Mutations in a minibinder against a Clostridium DUF5071 domain-containing protein

A tryptophan on a target loop marks one end of the site, which runs across neighbouring helices of a DUF5071 domain-containing protein from Clostridium. The binder is a 63-residue minibinder with two helices. All structures and binding outcomes here are computed predictions, not measurements.

Target sequence: MKKGINMLINKLDCNAPINSQKDAIEQLLKIDDEYVTLLVQPQEKKYWENSARVLKSIGFPRNKLAIPGLLQWLQDLNWPGAMIAMETLQNVEVHVMLPYLETAVQIAVEENDDMWIMALKELATSRMSIKASDFKNQELYKILEQSK

Starting binder: SPESERKALEAIFKAFLALGRAWREGDGDRDKDRDQRRDDDDDDDDADELRDELQELLAELAP

Predicted complex (target, then binder):
């Protein structure tokens, strides 16, 4: 149930006793796949590192519904859980990732979100070895590749 | 259809981006917990509504 899952998420407080956090994590690993997006940047930042760890442990393909939210999480790599989101995304099958990644790059370029573009570049080029020929719009890839 | 799938994907990203904007605006050095001028909780319900909308959009993508 969605309400029960939110109660478990509230136990992910990084300042809470470690056993309480581990118990909540263990239960959240078993939720139905339709609810995994509740783990994307939940209510308060103090929950984010643990929720990102749950998403990573759930893994692909169970976490497929969270891929757009995990990509958005990269908008600020200083956010708790952002580097865990990066690690989670790099393990997605490339052919599944490509439409999500290209859409995220398109939006990031349209909004001139330079920090997000830089994070997407690291994911696409350094971590997943995606090439220009993999994009439908290769001009977007060129912009991505040239970003700092 | 490919166009319907792309439109749904854009809508999903827009929902997440709205949540992300809230977090970017809240990244200032001010703690929201200490500023209780809006403790009526109306604005916090907007984030819950966005998550509910996201759930509906994702259901359309999931077969």
């Amino acid at each position: 149930m969605k309400k029960g899952i939110n109660m478990l998420i509230n136990k992910l407080d990084c300042n809470a006793p470690i056993n309480s956090q581990k118990d909540a994590i263990e239960q959240l690993l078993k939720i139905d796949d339709e609810y995994v997006t509740l783990l994307v940047q939940p209510q308060e930042k103090k929950y984010w590192e643990n929720s990102a760890r749950v998403l990573k442990s759930i893994g692909f393909p169970r976490n497929k519904l969270a891929i757009p939210g995990l990509l958005q999480w990269l908008q600020d790599l200083n956010w708790p859980g952002a580097m865990i989101a990066m690690e989670t995304l790099q393990n997605v099958e490339v052919h599944v990732m490509l439409p999500y990644l290209e859409t995220a790059v398109q939006i990031a370029v349209e909004e001139n979100d330079d920090m997000w573009i830089m994070a997407l570049k690291e994911l696409a080029t350094s971590r997943m070895s995606i090439k220009a020929s993999d994009f439908k719009n290769q001009e977007l890839y060129k912009i991505l590749e040239q970003s700092k | 259809s490919p166009e319907s799938e792309r439109k749904a994907l854009e809508a999903i990203f827009k929902a997440f981006l709205a949540l992300g904007r809230a977090w970017r605006e809240g990244d200032g050095d001010r703690d929201k917990d200490r500023d209780q001028r809006r403790d009526d909780d109306d604005d916090d319900d907007d984030a819950d509504e966005l998550r509910d909308e996201l759930q509906e959009l994702l259901a359309e993508l999931a077969p």

Each step mutates the working design, the best so far, and is compared with it.

Step 1 makes F13L and R24N in the binder's first helix. F13 lies against target P68, L71, Y100, T103, A104 and I107. R24 rests on target W79, hydrogen-bonds to the Q75 backbone and pairs with D113. Bearing these substitutions, the binder is predicted to bind less strongly. No reliable pose emerges, but the smaller side chains may underfill the hydrophobic patch and fall short of D113.

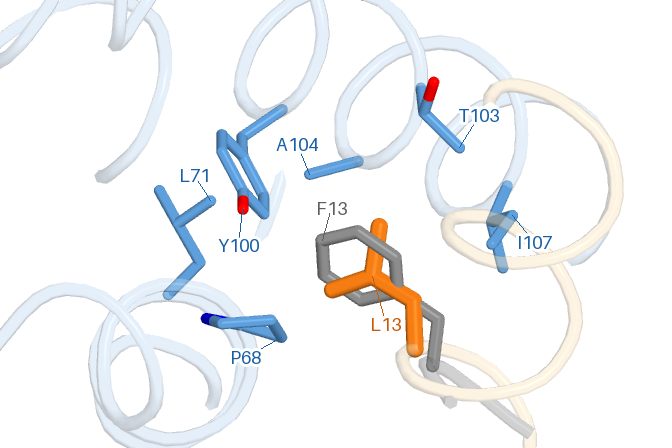
F13L near target P68, L71, Y100 and I107, with the old side chain gray, the new one orange and target residues blue. Only one of the repeated predictions is pictured each time, with dashes for its possible hydrogen bonds; some don't hold up in repeat predictions, and the text doesn't count them.

Step 2 makes F16N and R51K. F16, on the first helix, covers target V40, P68, G69 and Q72, while R51, on the second, hydrogen-bonds to the V40 and Q41 backbone. The predicted binding verdict is a loss, with the binder's placement uncertain. Asparagine plausibly covers this surface poorly, though lysine may share the blame.

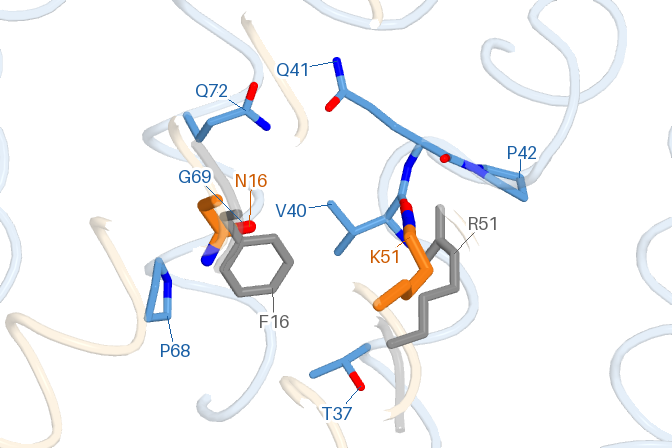
R51K and F16N near target V40, Q41, P68 and Q72.

Step 3 makes F16Y and L58V, changing the same ring and a second-helix leucine that touches target T37 and L65. In this binder, the pair greatly boosts predicted binding and is carried forward. Both new residues keep their predecessors' partners, and binder A62 reaches target L65, while a few other contacts lapse. Tyrosine adds a hydroxyl and valine removes bulk, but the contacts do not explain the gain.

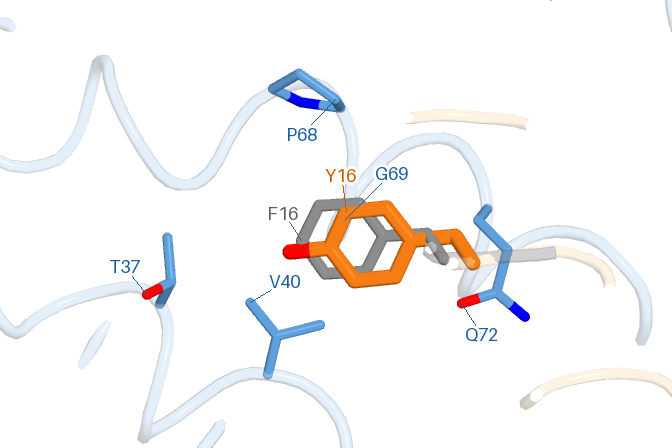
F16Y near target V40, P68, G69 and Q72.

Step 4 makes F13M and Y16K, replacing the two rings that meet at target P68. With these mutations, the binder is expected to bind far less strongly. It has no dependable pose, perhaps because flexible chains replace broad, rigid surfaces and bring a charge to a largely nonpolar area.

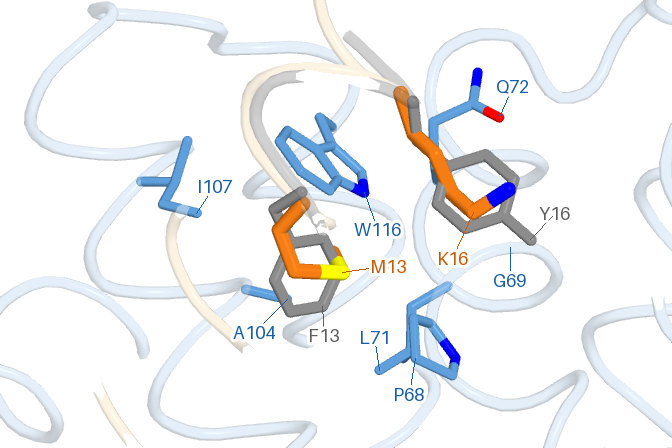
F13M and Y16K near target P68, L71, Q72 and I107.

Step 5 makes R24H, D33A and D48T. R24 engages target Q75, W79 and D113, whereas loop residue D33 and second-helix D48 have no lasting partners. The computed verdict is weaker binding. H24 retains only W79, and A33 and T48 stay clear of the target. Losing arginine's salt bridge and backbone hydrogen bond is the likeliest cause.

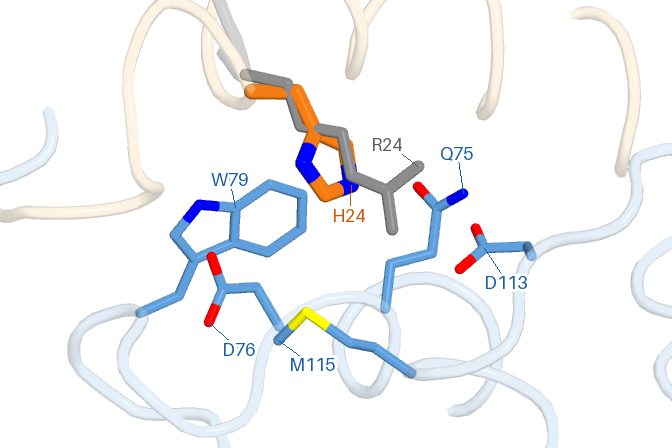
R24H near target Q75, W79 and D113.

Step 6 makes F13I, G20L and D33Y. F13 occupies the hydrophobic patch, G20 grazes target Q72, Q75 and W79, and D33 is unengaged. These changes sharply reduce predicted binding. The pose shifts: I13 touches only target Y100 and T103, L20 meets Q72, and Y33 finds no partner. Binder W23 also loses target K45, W48 and W79. Leucine may wedge the helix away, while isoleucine probably underfills the patch.

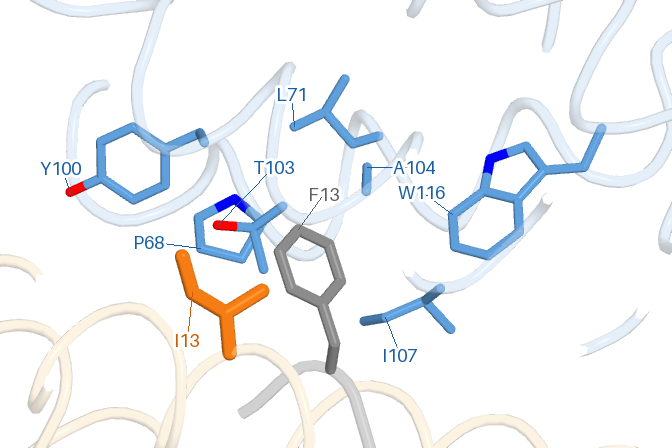
F13I near target P68, L71, Y100, T103 and I107.

Step 7 makes P2E near the start of the first helix, with D44E and A59L in the second. None of the old residues has a persistent target contact. Bearing these substitutions, the binder is predicted to bind more strongly and becomes the working design. E2 pairs with target K136, L59 rests against target E34, and binder F13 and L17 regain target Y100 and I107. The added contacts may outweigh any repulsion from binder E44, now near target E44, but no mutation is tested alone.

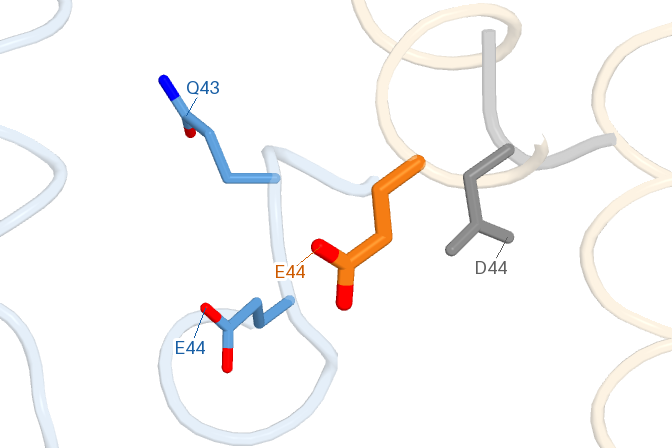
D44E near target Q43 and E44, with the old binder laid onto the new pose.

Step 8 makes D27E and A62L. First-helix D27 pairs with target K45 and hydrogen-bonds to W79, close to the like-charged D76. A62, in the tail, only brushes target L65. The predicted binding verdict is roughly steady, so neither is kept. E27 preserves the salt bridge without the hydrogen bond, and L62 touches target L65 and Y100. These gains and losses may be small or may cancel.

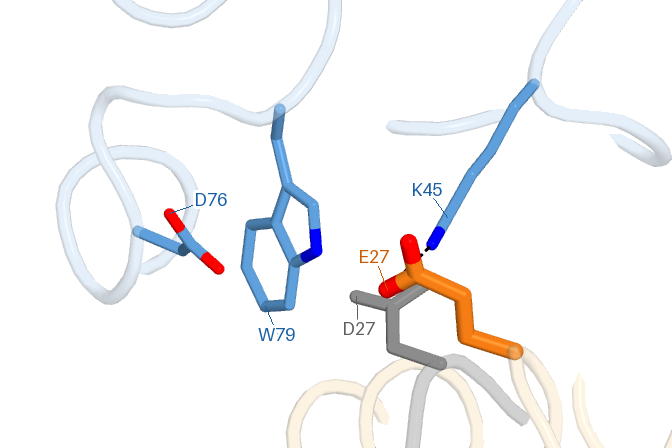
D27E near target K45, D76 and W79.

Step 9 makes E2Y and R51T. E2 pairs with target K136, while R51 now hydrogen-bonds to target N6 and the L38 backbone and lies against P42. The mutations scarcely alter predicted binding and are not adopted. Y2 leans on K136, T51 just reaches L38, and binder R6 picks up target T103. Neither the salt bridge nor R51's hydrogen bonds therefore seem essential.

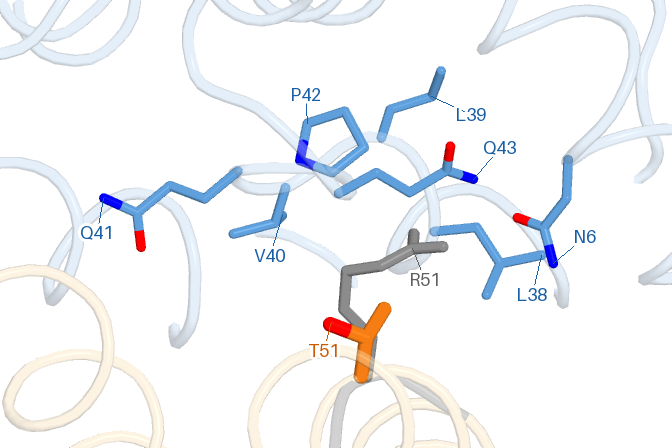
R51T near target N6, L38 and P42.

Step 10 makes E2K, L17R and E56D. E2 pairs with target K136, first-helix L17 touches target I107, E111 and W116, and second-helix E56 pairs with target K2. So mutated, the binder is expected to bind much less strongly. Its new K2 and D56 lose those salt bridges. R17 leaves I107 but pairs with target E111 and D113 and hydrogen-bonds to Q75. These polar contacts apparently fail to offset the combined losses.

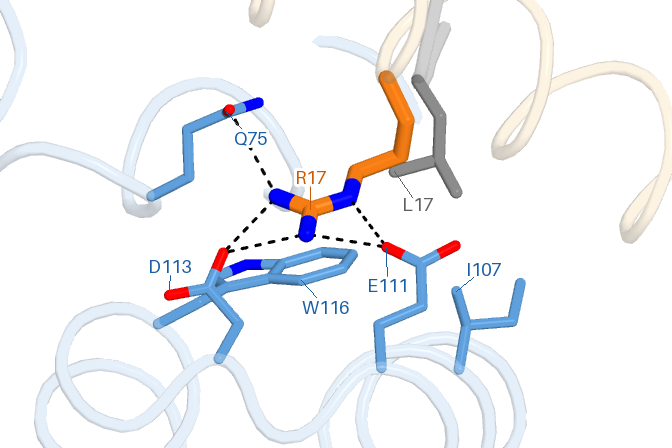
L17R near target Q75, I107, E111, D113 and W116.

Step 11 makes W23V, R51S and Q55I. First-helix W23 lies against target Q41, W48 and W79, and R51 contacts N6, L38 and P42. Second-helix Q55 hydrogen-bonds to target K2 and the E34 backbone and touches Y35 and L38. The modelled verdict is poorer binding. V23 keeps both tryptophans, S51 skims L38, I55 holds only L38, and binder E56 loses target K2. Since a short residue at 51 was tolerated before, the lost polar contacts around 55 are a plausible cause.

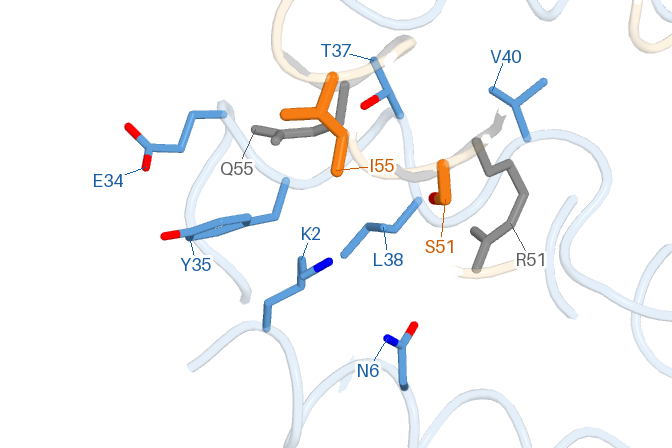
Q55I and R51S near target K2, N6, E34, Y35 and L38.

Step 12 makes R51E and V58K. R51 donates hydrogen bonds to target N6 and L38, and V58 sits on T37 and L65. In this binder, the pair greatly reduces predicted binding. E51 has no stable contact, and K58 keeps only T37. Glutamate probably suits a backbone carbonyl poorly, and lysine gives up the hydrophobic contact with L65.

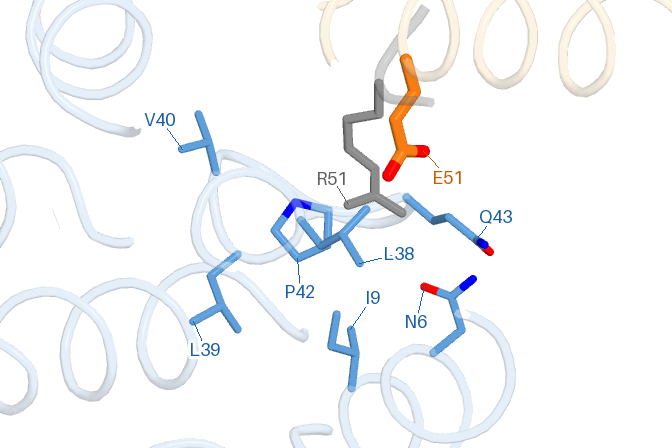
R51E near target N6, L38 and P42.

Step 13 makes Y16F, R24K and V58F. Y16 covers target P68, G69 and Q72, R24 engages Q75, W79 and D113, and V58 touches T37 and L65. With these substitutions, the binder is predicted to bind far less strongly, and no trustworthy pose results. The starting design accommodated F16, so crowding at 58 or loss of arginine's flat, hydrogen-bonding head may also contribute.

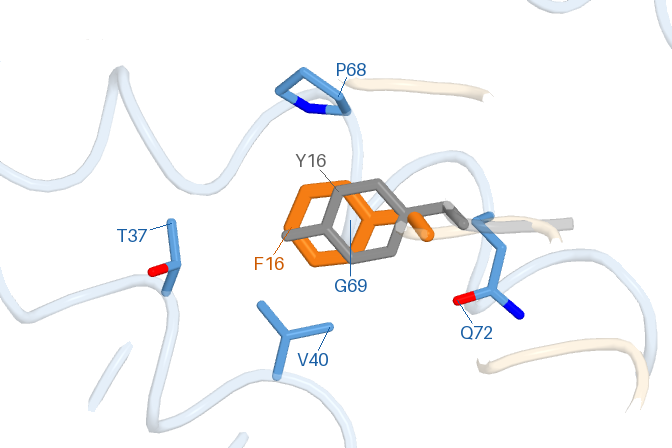
Y16F near target V40, P68, G69 and Q72.

Step 14 makes W23R and D48E. W23 contacts target Q41, W48 and W79, and D48 now touches Q43. The computed binding verdict is about level, and the working design stands. R23 hydrogen-bonds to the target backbone at Q41 and P42, and E48 keeps Q43. The new bonds may compensate for the lost aromatic packing and for contacts that lapse at binder F13, L17 and R24.

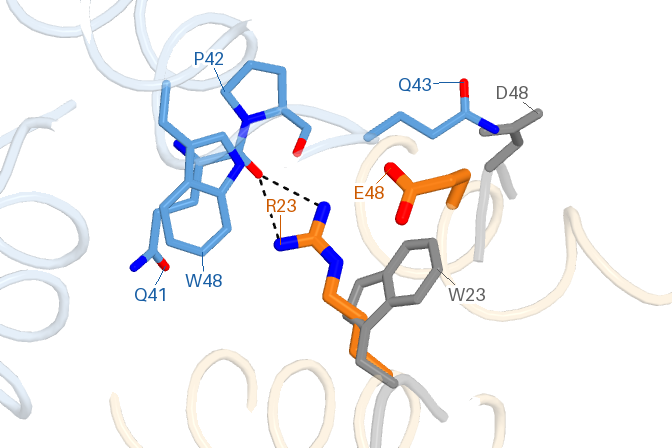
W23R and D48E near target Q41, P42, Q43 and W48, with the old binder laid onto the new pose.

Step 15 makes Y16M and V58W. Y16 lies over target P68, G69 and Q72, and V58 against T37 and L65. The mutations steeply reduce predicted binding and leave the pose unresolved. Methionine lacks a flat face to lay over proline and glycine, and tryptophan may be too large for valine's space.

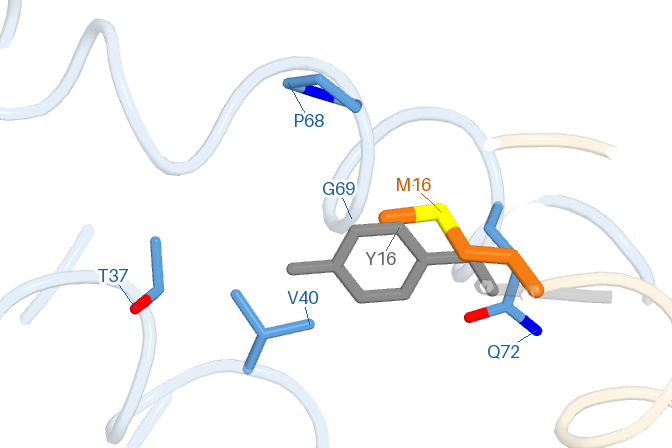
Y16M near target V40, P68, G69 and Q72.

Step 16 makes F13Y, Y16N and L17A, changing residues that together span target P68, L71, Q72, I107 and W116. Bearing these substitutions, the binder is expected to bind much more weakly. No credible pose is found. The changes probably strip away nonpolar surface while pushing a hydroxyl into the hydrophobic patch.

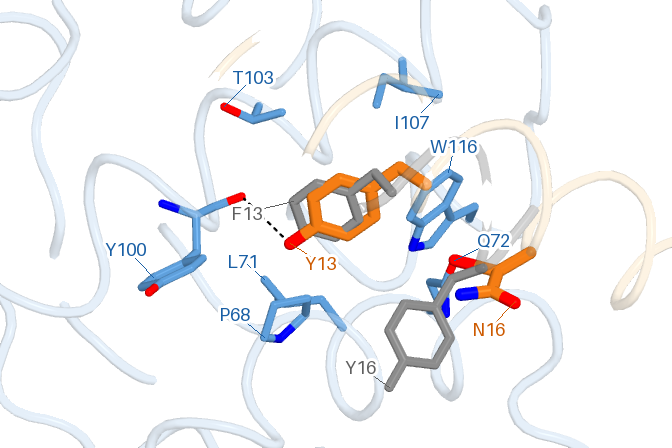
F13Y and Y16N near target P68, L71, Q72, Y100 and I107.

The best design overall comes from step 7 and carries P2E, F16Y, D44E, L58V and A59L. Its interface is modelled with confidence, and its predicted binding is far better than that of the starting design.

Final binder: SEESERKALEAIFKAYLALGRAWREGDGDRDKDRDQRRDDDDDEDDADELRDELQELVLELAP

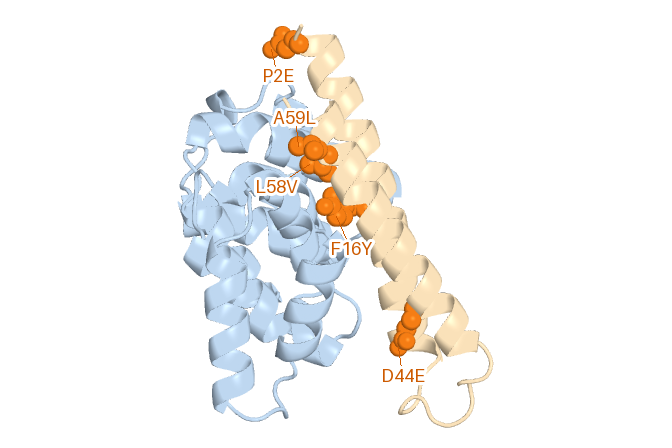
The final complex, with the target pale blue, the binder pale orange and side chains that differ from the start as orange spheres.

The predictions favor an aromatic core on the binder's first helix: phenylalanine at 13 against target P68, L71, A104 and I107, and tyrosine at 16 over P68, G69 and Q72. Beside these, they favor leucine at 17 near target W116 and arginine at 24 reaching Q75, W79 and D113. On the second helix, the preferred residues are a hydrogen-bonding glutamine at 55 and a compact hydrophobic valine at 58 against target T37 and L65. Glutamates at 2 and 56 complement target K136 and K2, and leucine at 59 adds packing on E34. Binder positions 2, 23, 27, 48, 51 and 62 allow some variation.

Because mutations always came in groups, these individual preferences are inferences. The predictions argue against non-aromatic residues at 13 or 16, bulk at 20, charge at 17, a lysine at 2, an acid at 51, and large or charged side chains at 58.